Q: The target is Fels-1 Prophage Protein-like protein: MKKLSLILASGLVLMSATSFAKTTNALKSPATGVVCDKYICADQKGVSKTLTTQYLGKKQANKAFSQGEFDTTQFTFANGVFCDTKTQLCHVDRYFEGENQRSAVEPKTTKLLFPKK

The starting binder is a nanobody, numbered sequentially along its chain: QLQLVETGGGLVKPGGSLRLSCVVSGFIDDDDYMAWVRQAPGKELEWVSSIIVDGSKTYYEDSVKGRFTISTDNAKNTLYLQMSSLKPEDTAVYYCARENVRFSGRDHTFDHWGQGTQVTVSS

Predicted structure:
Amino acid sequence: MKKLSLILASGLVLMSATSFAKTTNALKSPATGVVCDKYICADQKGVSKTLTTQYLGKKQANKAFSQGEFDTTQFTFANGVFCDTKTQLCHVDRYFEGENQRSAVEPKTTKLLFPKK
Amino acid sequence: QLQLVETGGGLVKPGGSLRLSCVVSGFIDDDDYMAWVRQAPGKELEWVSSIIVDGSKTYYEDSVKGRFTISTDNAKNTLYLQMSSLKPEDTAVYYCARENVRFSGRDHTFDHWGQGTQVTVSS
């Protein structure tokens, strides 16, 4: 098998993609320091099953967390914004611009996820 | 269940162009990421380009920016890589893959792969 870091998502039941109509991927902040998209919720410590259960429901949380171990401290929301809890910054996307240079800081999400004391 | 089949590879001279196609069978969400990944002889896999399936955002590895264009035709369930200004360094097997970006830090993670198509750039 080709070696990149592999997270297997087993083929669950096919859902017919009847439309590629734009889904809203806008982030929501249902509480101070909490940011959610339609799949996951995170706080300053990272993606949280507890918060995902609380704000998105148990079915969605079980689906999102049914895979094996994964890094919850670096993650990408559905709108493409990448967040890193070690640096406490969110960036416009997860891709590097040149060697080891992150994309620009995305300040709205950074402020929501990593609020000041 | 998700199946990816690449076509369009071949032999081309430096400076030439090719368009790779990846036909997607099965279900894929419009906010999923699809990617092209390549492997040159004796080298490790190299991410080339990614697209959000709804077409809203595209991303490119530095060495292909301005020369390669990733796109989708959702009516045909097909992902494309238009390659131009090809160089001998672009010689590789090119794979179509679904990218899992949500829980990946700095690494690219792919959970479904095609079988690959050979691109050879040679005088």

All structures and outcomes here are computed predictions, not measurements.

Do isoleucine in place of the binder's Val101 and proline in place of Asp107 loosen its hold?

A: Yes, the predicted hold is reduced. In CDR3, Val101 rests against target Thr76 and Arg94, while Asp107 hydrogen-bonds to target Ser5 and, through its backbone, Arg94. The mutant cannot be placed reliably. Proline may distort the loop, but either mutation could be responsible.

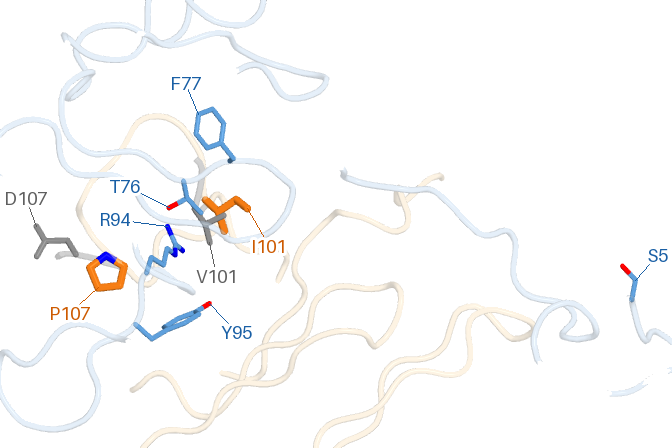
Isoleucine in place of Val101 and proline in place of Asp107, old side chains gray and new orange, with target Ser5, Thr76 and Arg94 in blue. Dashes in these pictures mark polar contacts in a single prediction; the discussion ignores those that don't recur across predictions.

Q: Is the binder improved by leucine in place of Ile28 and arginine in place of Lys57?

A: It appears not; predicted binding hardly changes. Ile28 in CDR1 touches target Phe20, and Lys57 in CDR2 hydrogen-bonds to the target's Asn79 backbone. The binder shifts and neither replacement keeps a steady contact, suggesting that both interactions are dispensable.

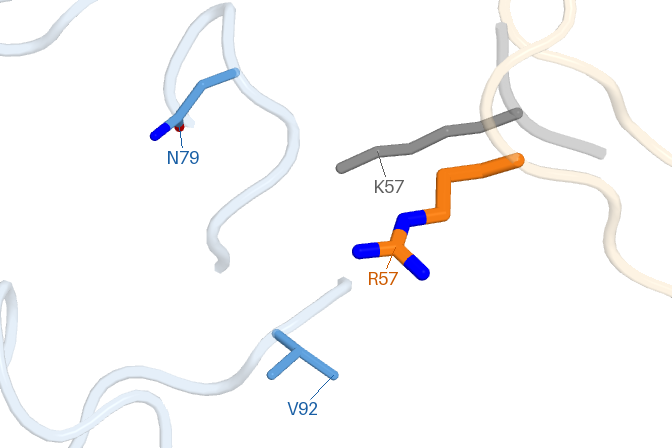
Arginine in place of Lys57, with target Asn79 and Val92.

Q: Would leucine in place of Ile28 alone be preferred over the incumbent, the best design so far?

A: No; neither is predicted to bind better. The contact with target Phe20 again disappears at no apparent cost.

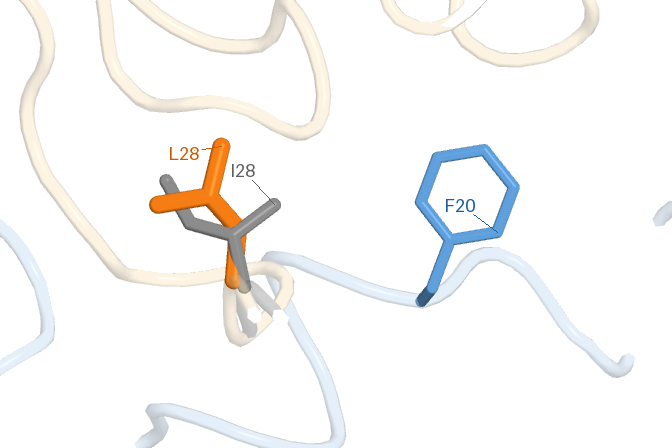
Leucine in place of Ile28, with target Phe20.

Q: Does binding get worse or better with tyrosine in place of Ser104?

A: Worse, the prediction says. This CDR3 serine only grazes target Gln74, Phe82 and Arg94. A bulky ring may not fit there, though the mutant's placement is too uncertain to tell.

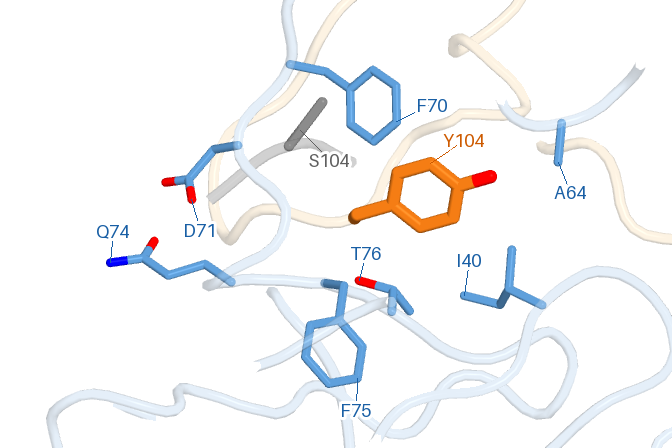
Tyrosine in place of Ser104, overlaid on the earlier pose, with target Phe70, Gln74 and Thr76.

Q: Does valine in place of Phe103 weaken the hold?

A: Yes, a weaker hold is expected. Phe103 extends from CDR3 into a hydrophobic patch of target Ile40, Val47 and Phe70. No dependable arrangement emerges with valine, which is plausibly too short to fill that patch.

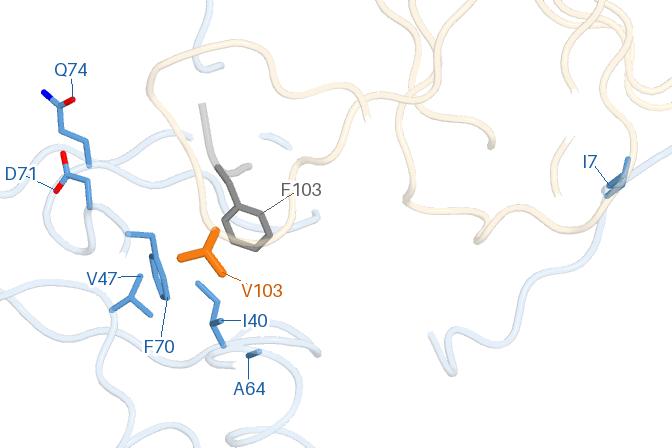
Valine in place of Phe103, with target Ile40, Val47 and Phe70.

Q: Is the binder improved by proline in place of Asp31?

A: Apparently not; modelled binding stays about level. Asp31 in CDR1 makes a salt bridge with target Lys38 and a hydrogen bond with Tyr39, whereas proline lies against target Tyr39 and Ala78. The binder shifts, losing some CDR3 contacts while its Asp54 gains a hydrogen bond to target Asn25. These changes may cancel out.

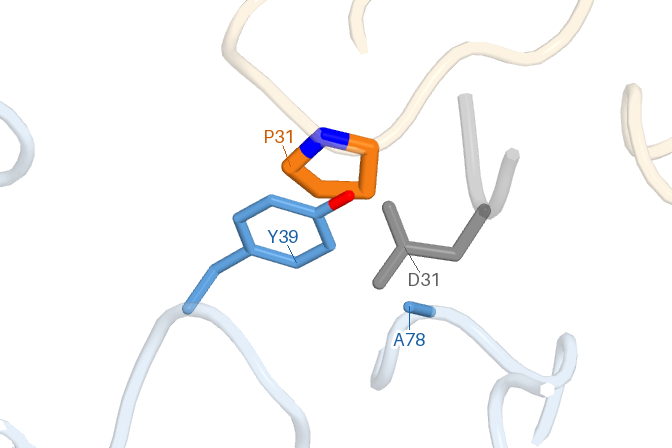
Proline in place of Asp31, the old binder overlaid on the new pose, with target Tyr39 and Ala78.

Q: Would tyrosine in place of Glu99 with leucine in place of Val101 be preferred over the incumbent?

A: No, the incumbent is predicted to bind far better. Glu99 in CDR3 forms a salt bridge with target Arg94 and a hydrogen bond with Tyr95, and Val101 leans on that same arginine. Losing the charge pair is a plausible cause, but the mutations come together and yield no trustworthy complex.

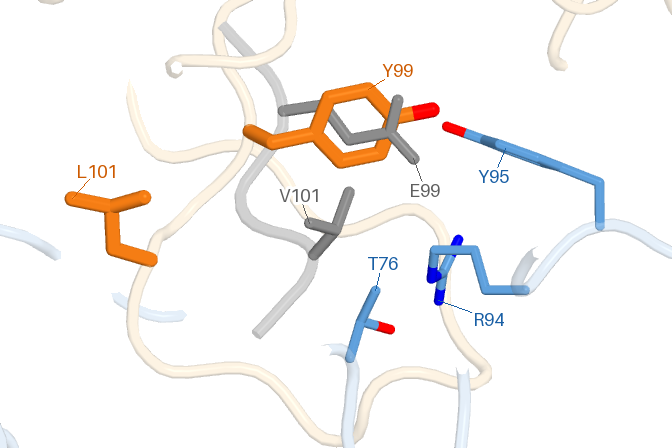
Tyrosine in place of Glu99 and leucine in place of Val101, overlaid on the earlier pose, with target Thr76, Arg94 and Tyr95.

Q: Is binding worse or better with tyrosine in place of Lys57 and isoleucine in place of Phe103?

A: Far worse, by prediction. Lys57's bond to target Asn79 seems expendable, so suspicion falls on isoleucine, which, like valine, branches near the backbone and may fit the target's hydrophobic patch poorly. Without a reliable placement, however, the tyrosine cannot be cleared.

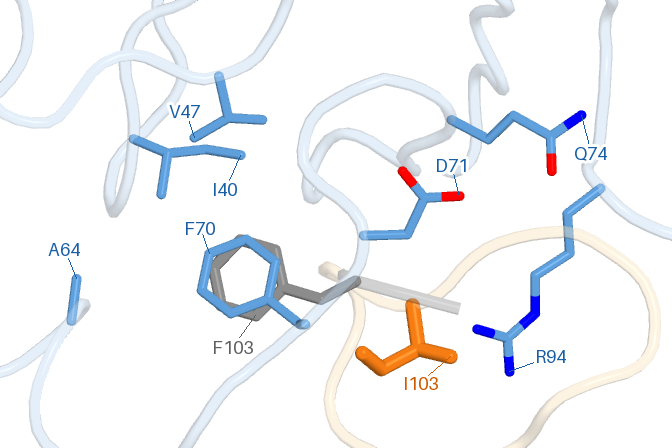
Isoleucine in place of Phe103, with target Ile40, Val47 and Phe70.

Q: Do phenylalanine in place of Tyr33 and lysine in place of the binder's Arg102 reduce the hold?

A: Yes, the computed hold drops sharply. Tyr33 in CDR1 meets target Tyr95, while Arg102 in CDR3 lies against target Tyr39 and pairs backbones with Thr76. The hydroxyl or arginine's flat guanidinium group may matter, but the mutant's contacts are too uncertain to say which.

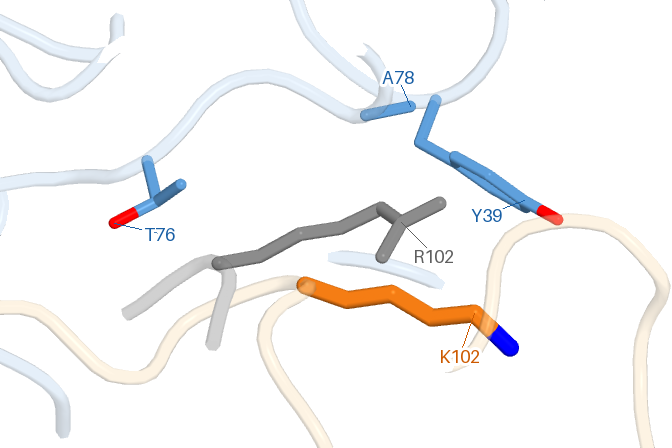
Lysine in place of Arg102, with target Tyr39, Thr76 and Ala78.

Q: Is the binder improved by isoleucine in place of Tyr59 and phenylalanine in place of Thr109?

A: It appears not; predicted binding worsens. Tyr59 in CDR2 covers target Asp93 and Tyr95, and Thr109 in CDR3 touches target Ile7. The mutant finds no convincing position, perhaps from losing one ring or having to accommodate another.

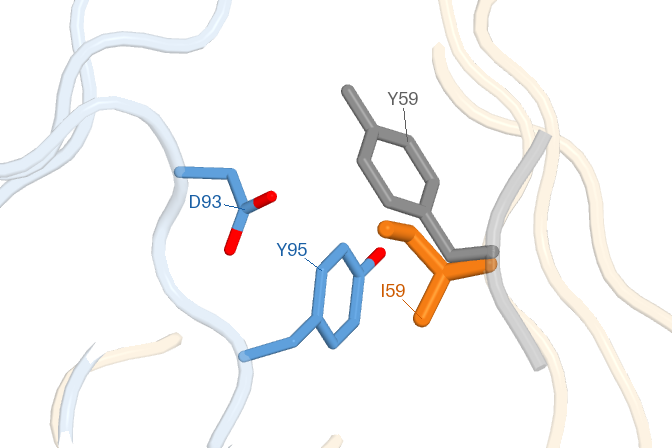
Isoleucine in place of Tyr59, with target Asp93 and Tyr95.

Q: Would methionine in place of Phe103 with isoleucine in place of Thr109 be preferred over the incumbent, still the starting design?

A: Yes, it is predicted to bind better and becomes the incumbent. Methionine keeps target Val47 and Phe70, trades Ile40 for Phe65, and pairs backbones with Asp71. Ile109 leaves target Ile7 and merely brushes Glu69. As the binder shifts, its Ser104 hydrogen-bonds to target Arg94 and its Gly105 to the target's Gln74 backbone. A long, flexible side chain may suit the patch better than branched ones, though neither mutation is tested alone.

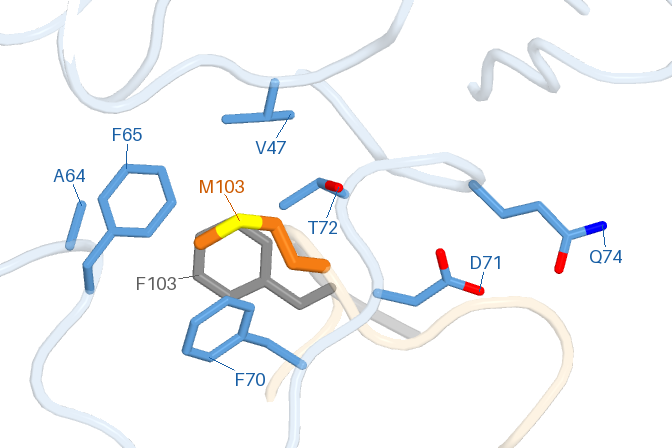
Methionine in place of Phe103, with target Val47, Phe65, Phe70 and Asp71.

Q: Does binding get worse or better with leucine in place of Met34 and valine in place of Ile52?

A: Better, as modelled, and both are carried forward. Neither position, in CDR1 and CDR2 respectively, steadily touches the target before or after. Elsewhere, binder Lys57 recovers its bond to target Asn79, and binder Arg102 reaches target Ile40. The effect may be indirect, through how the loops sit.

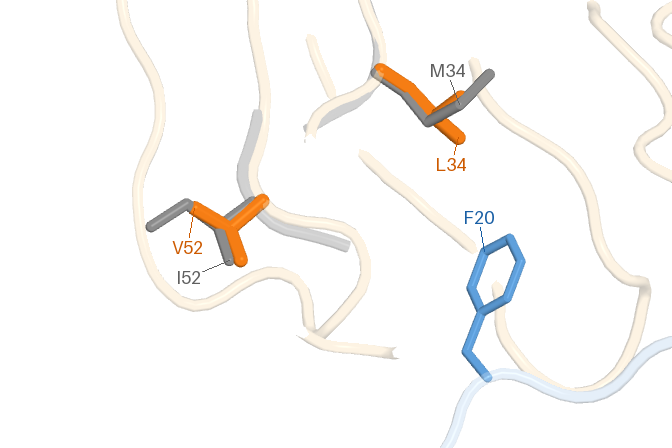
Leucine in place of Met34 and valine in place of Ile52, the old binder overlaid on the new pose, with target Phe20.

Q: Do lysine in place of the binder's Asn100 and glutamine in place of Arg106 weaken the hold?

A: Yes, the expected hold weakens. In CDR3, lysine loses asparagine's hydrogen bond to target Gln67. Arg106 contacts target Phe96 and Asn100 but sits near the target's likewise positive Arg102, to which glutamine instead hydrogen-bonds. However, the binder shifts, and its Val101 and Arg102 lose their backbone bonds to target Thr76 while Met103 gains one. The losses may outweigh the relief from repulsion.

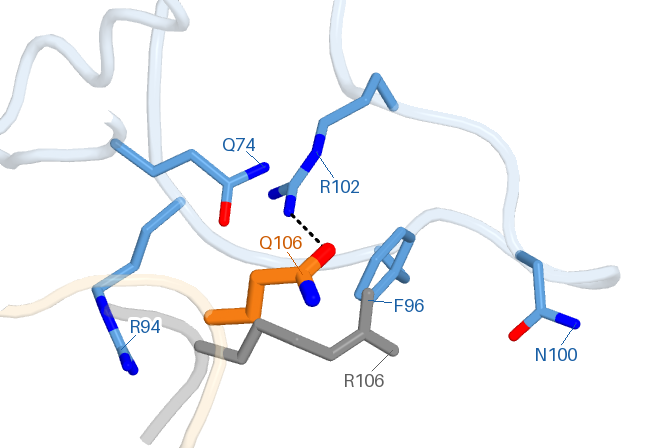
Glutamine in place of Arg106, with target Gln74, Arg94, Phe96 and Arg102.

Q: Is the binder improved by asparagine in place of Asp29?

A: It appears so; predicted binding improves, making this the incumbent. Either residue at this CDR1 position only skims target Tyr39. A negative charge is removed, but the contacts do not explain the gain.

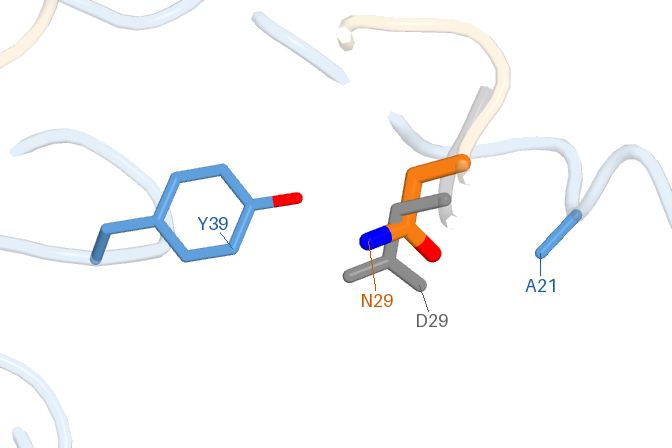
Asparagine in place of Asp29, with target Ala21 and Tyr39.

Q: Would proline in place of Tyr33 with tyrosine in place of Gly105 be preferred over the incumbent?

A: No, the incumbent is expected to bind far better. Proline gives up the contact with target Tyr95. Gly105 in CDR3 uses its backbone to bond with target Gln74 and Arg94; tyrosine instead meets target Ile40, Ala64, Phe70 and Thr76, with the binder docked differently. The incumbent's fit may need glycine's compactness, the ring at position 33, or both.

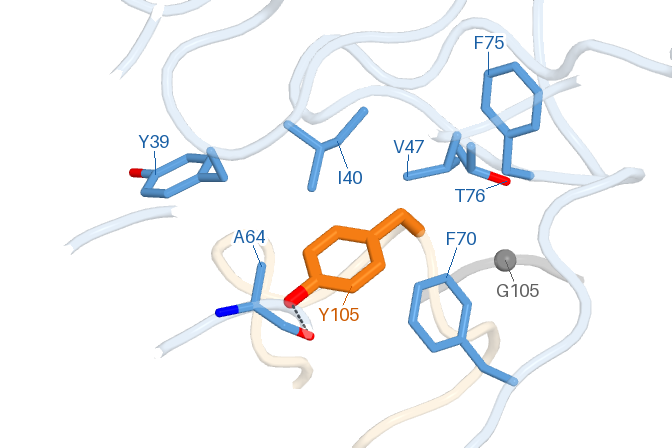
Tyrosine in place of Gly105, the old binder overlaid on the new pose, with target Ile40, Ala64, Phe70 and Thr76.

Q: Is binding worse or better with proline in place of Ile28 and serine in place of the binder's Arg102?

A: Much worse, according to the prediction. Ile28 has no lasting contact in the incumbent, whereas Arg102 spans target Tyr39 and Ile40 and pairs backbones with Thr76. Serine probably cannot cover that surface, though proline might also bend CDR1, and no credible complex settles the matter.

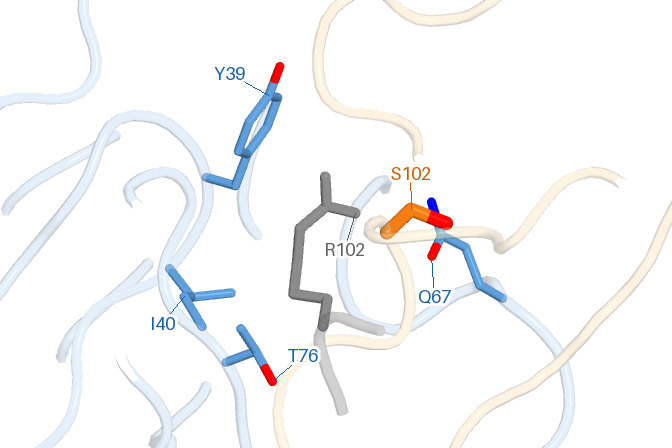
Serine in place of Arg102, overlaid on the earlier pose, with target Tyr39, Ile40 and Thr76.

Q: Which design is best overall?

A: The one with asparagine in place of Asp29, leucine in place of Met34, valine in place of Ile52, methionine in place of Phe103 and isoleucine in place of Thr109. It is predicted to bind far better than the start, with moderate confidence in its interface.

Its sequence is: QLQLVETGGGLVKPGGSLRLSCVVSGFINDDDYLAWVRQAPGKELEWVSSIVVDGSKTYYEDSVKGRFTISTDNAKNTLYLQMSSLKPEDTAVYYCARENVRMSGRDHIFDHWGQGTQVTVSS

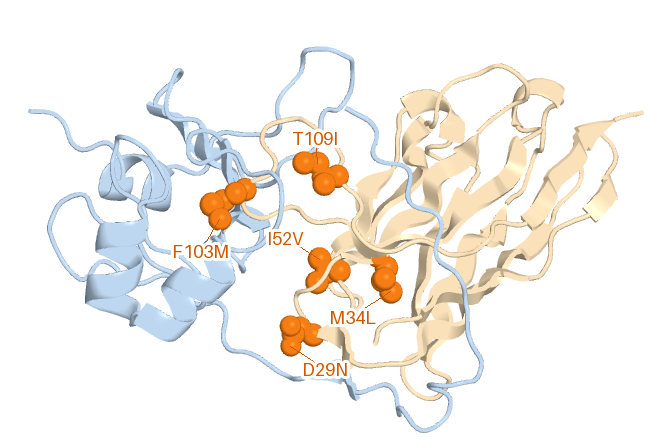
The final complex, target pale blue and binder pale orange, with side chains that differ from the start as orange spheres.

Q: What does this target want from a binder?

A: The predictions favor a CDR3 whose backbone hydrogen-bonds to target Asp71, Gln74, Thr76 and Arg94. On that loop, they favor acidic Glu99 and compact Val101 against target Arg94, a long Arg102 across target Tyr39 and Ile40, and flexible, hydrophobic Met103 among target Val47, Phe65 and Phe70. Small residues suit positions 104 and 105, with Arg106 beside target Phe96. The binder's aromatic Tyr33, Trp47, Tyr59 and His108 surround target Tyr95.

They disfavor valine at binder position 103 and tyrosine at 104. Paired mutations also caution, less directly, against isoleucine at 103, bulk at 105, proline at 33 or 107, and replacing Glu99 or Arg102. Positions 28 and 31 appear tolerant, and modest changes at or behind the edge of the interface, as at 29, 34 and 52, can improve predicted binding.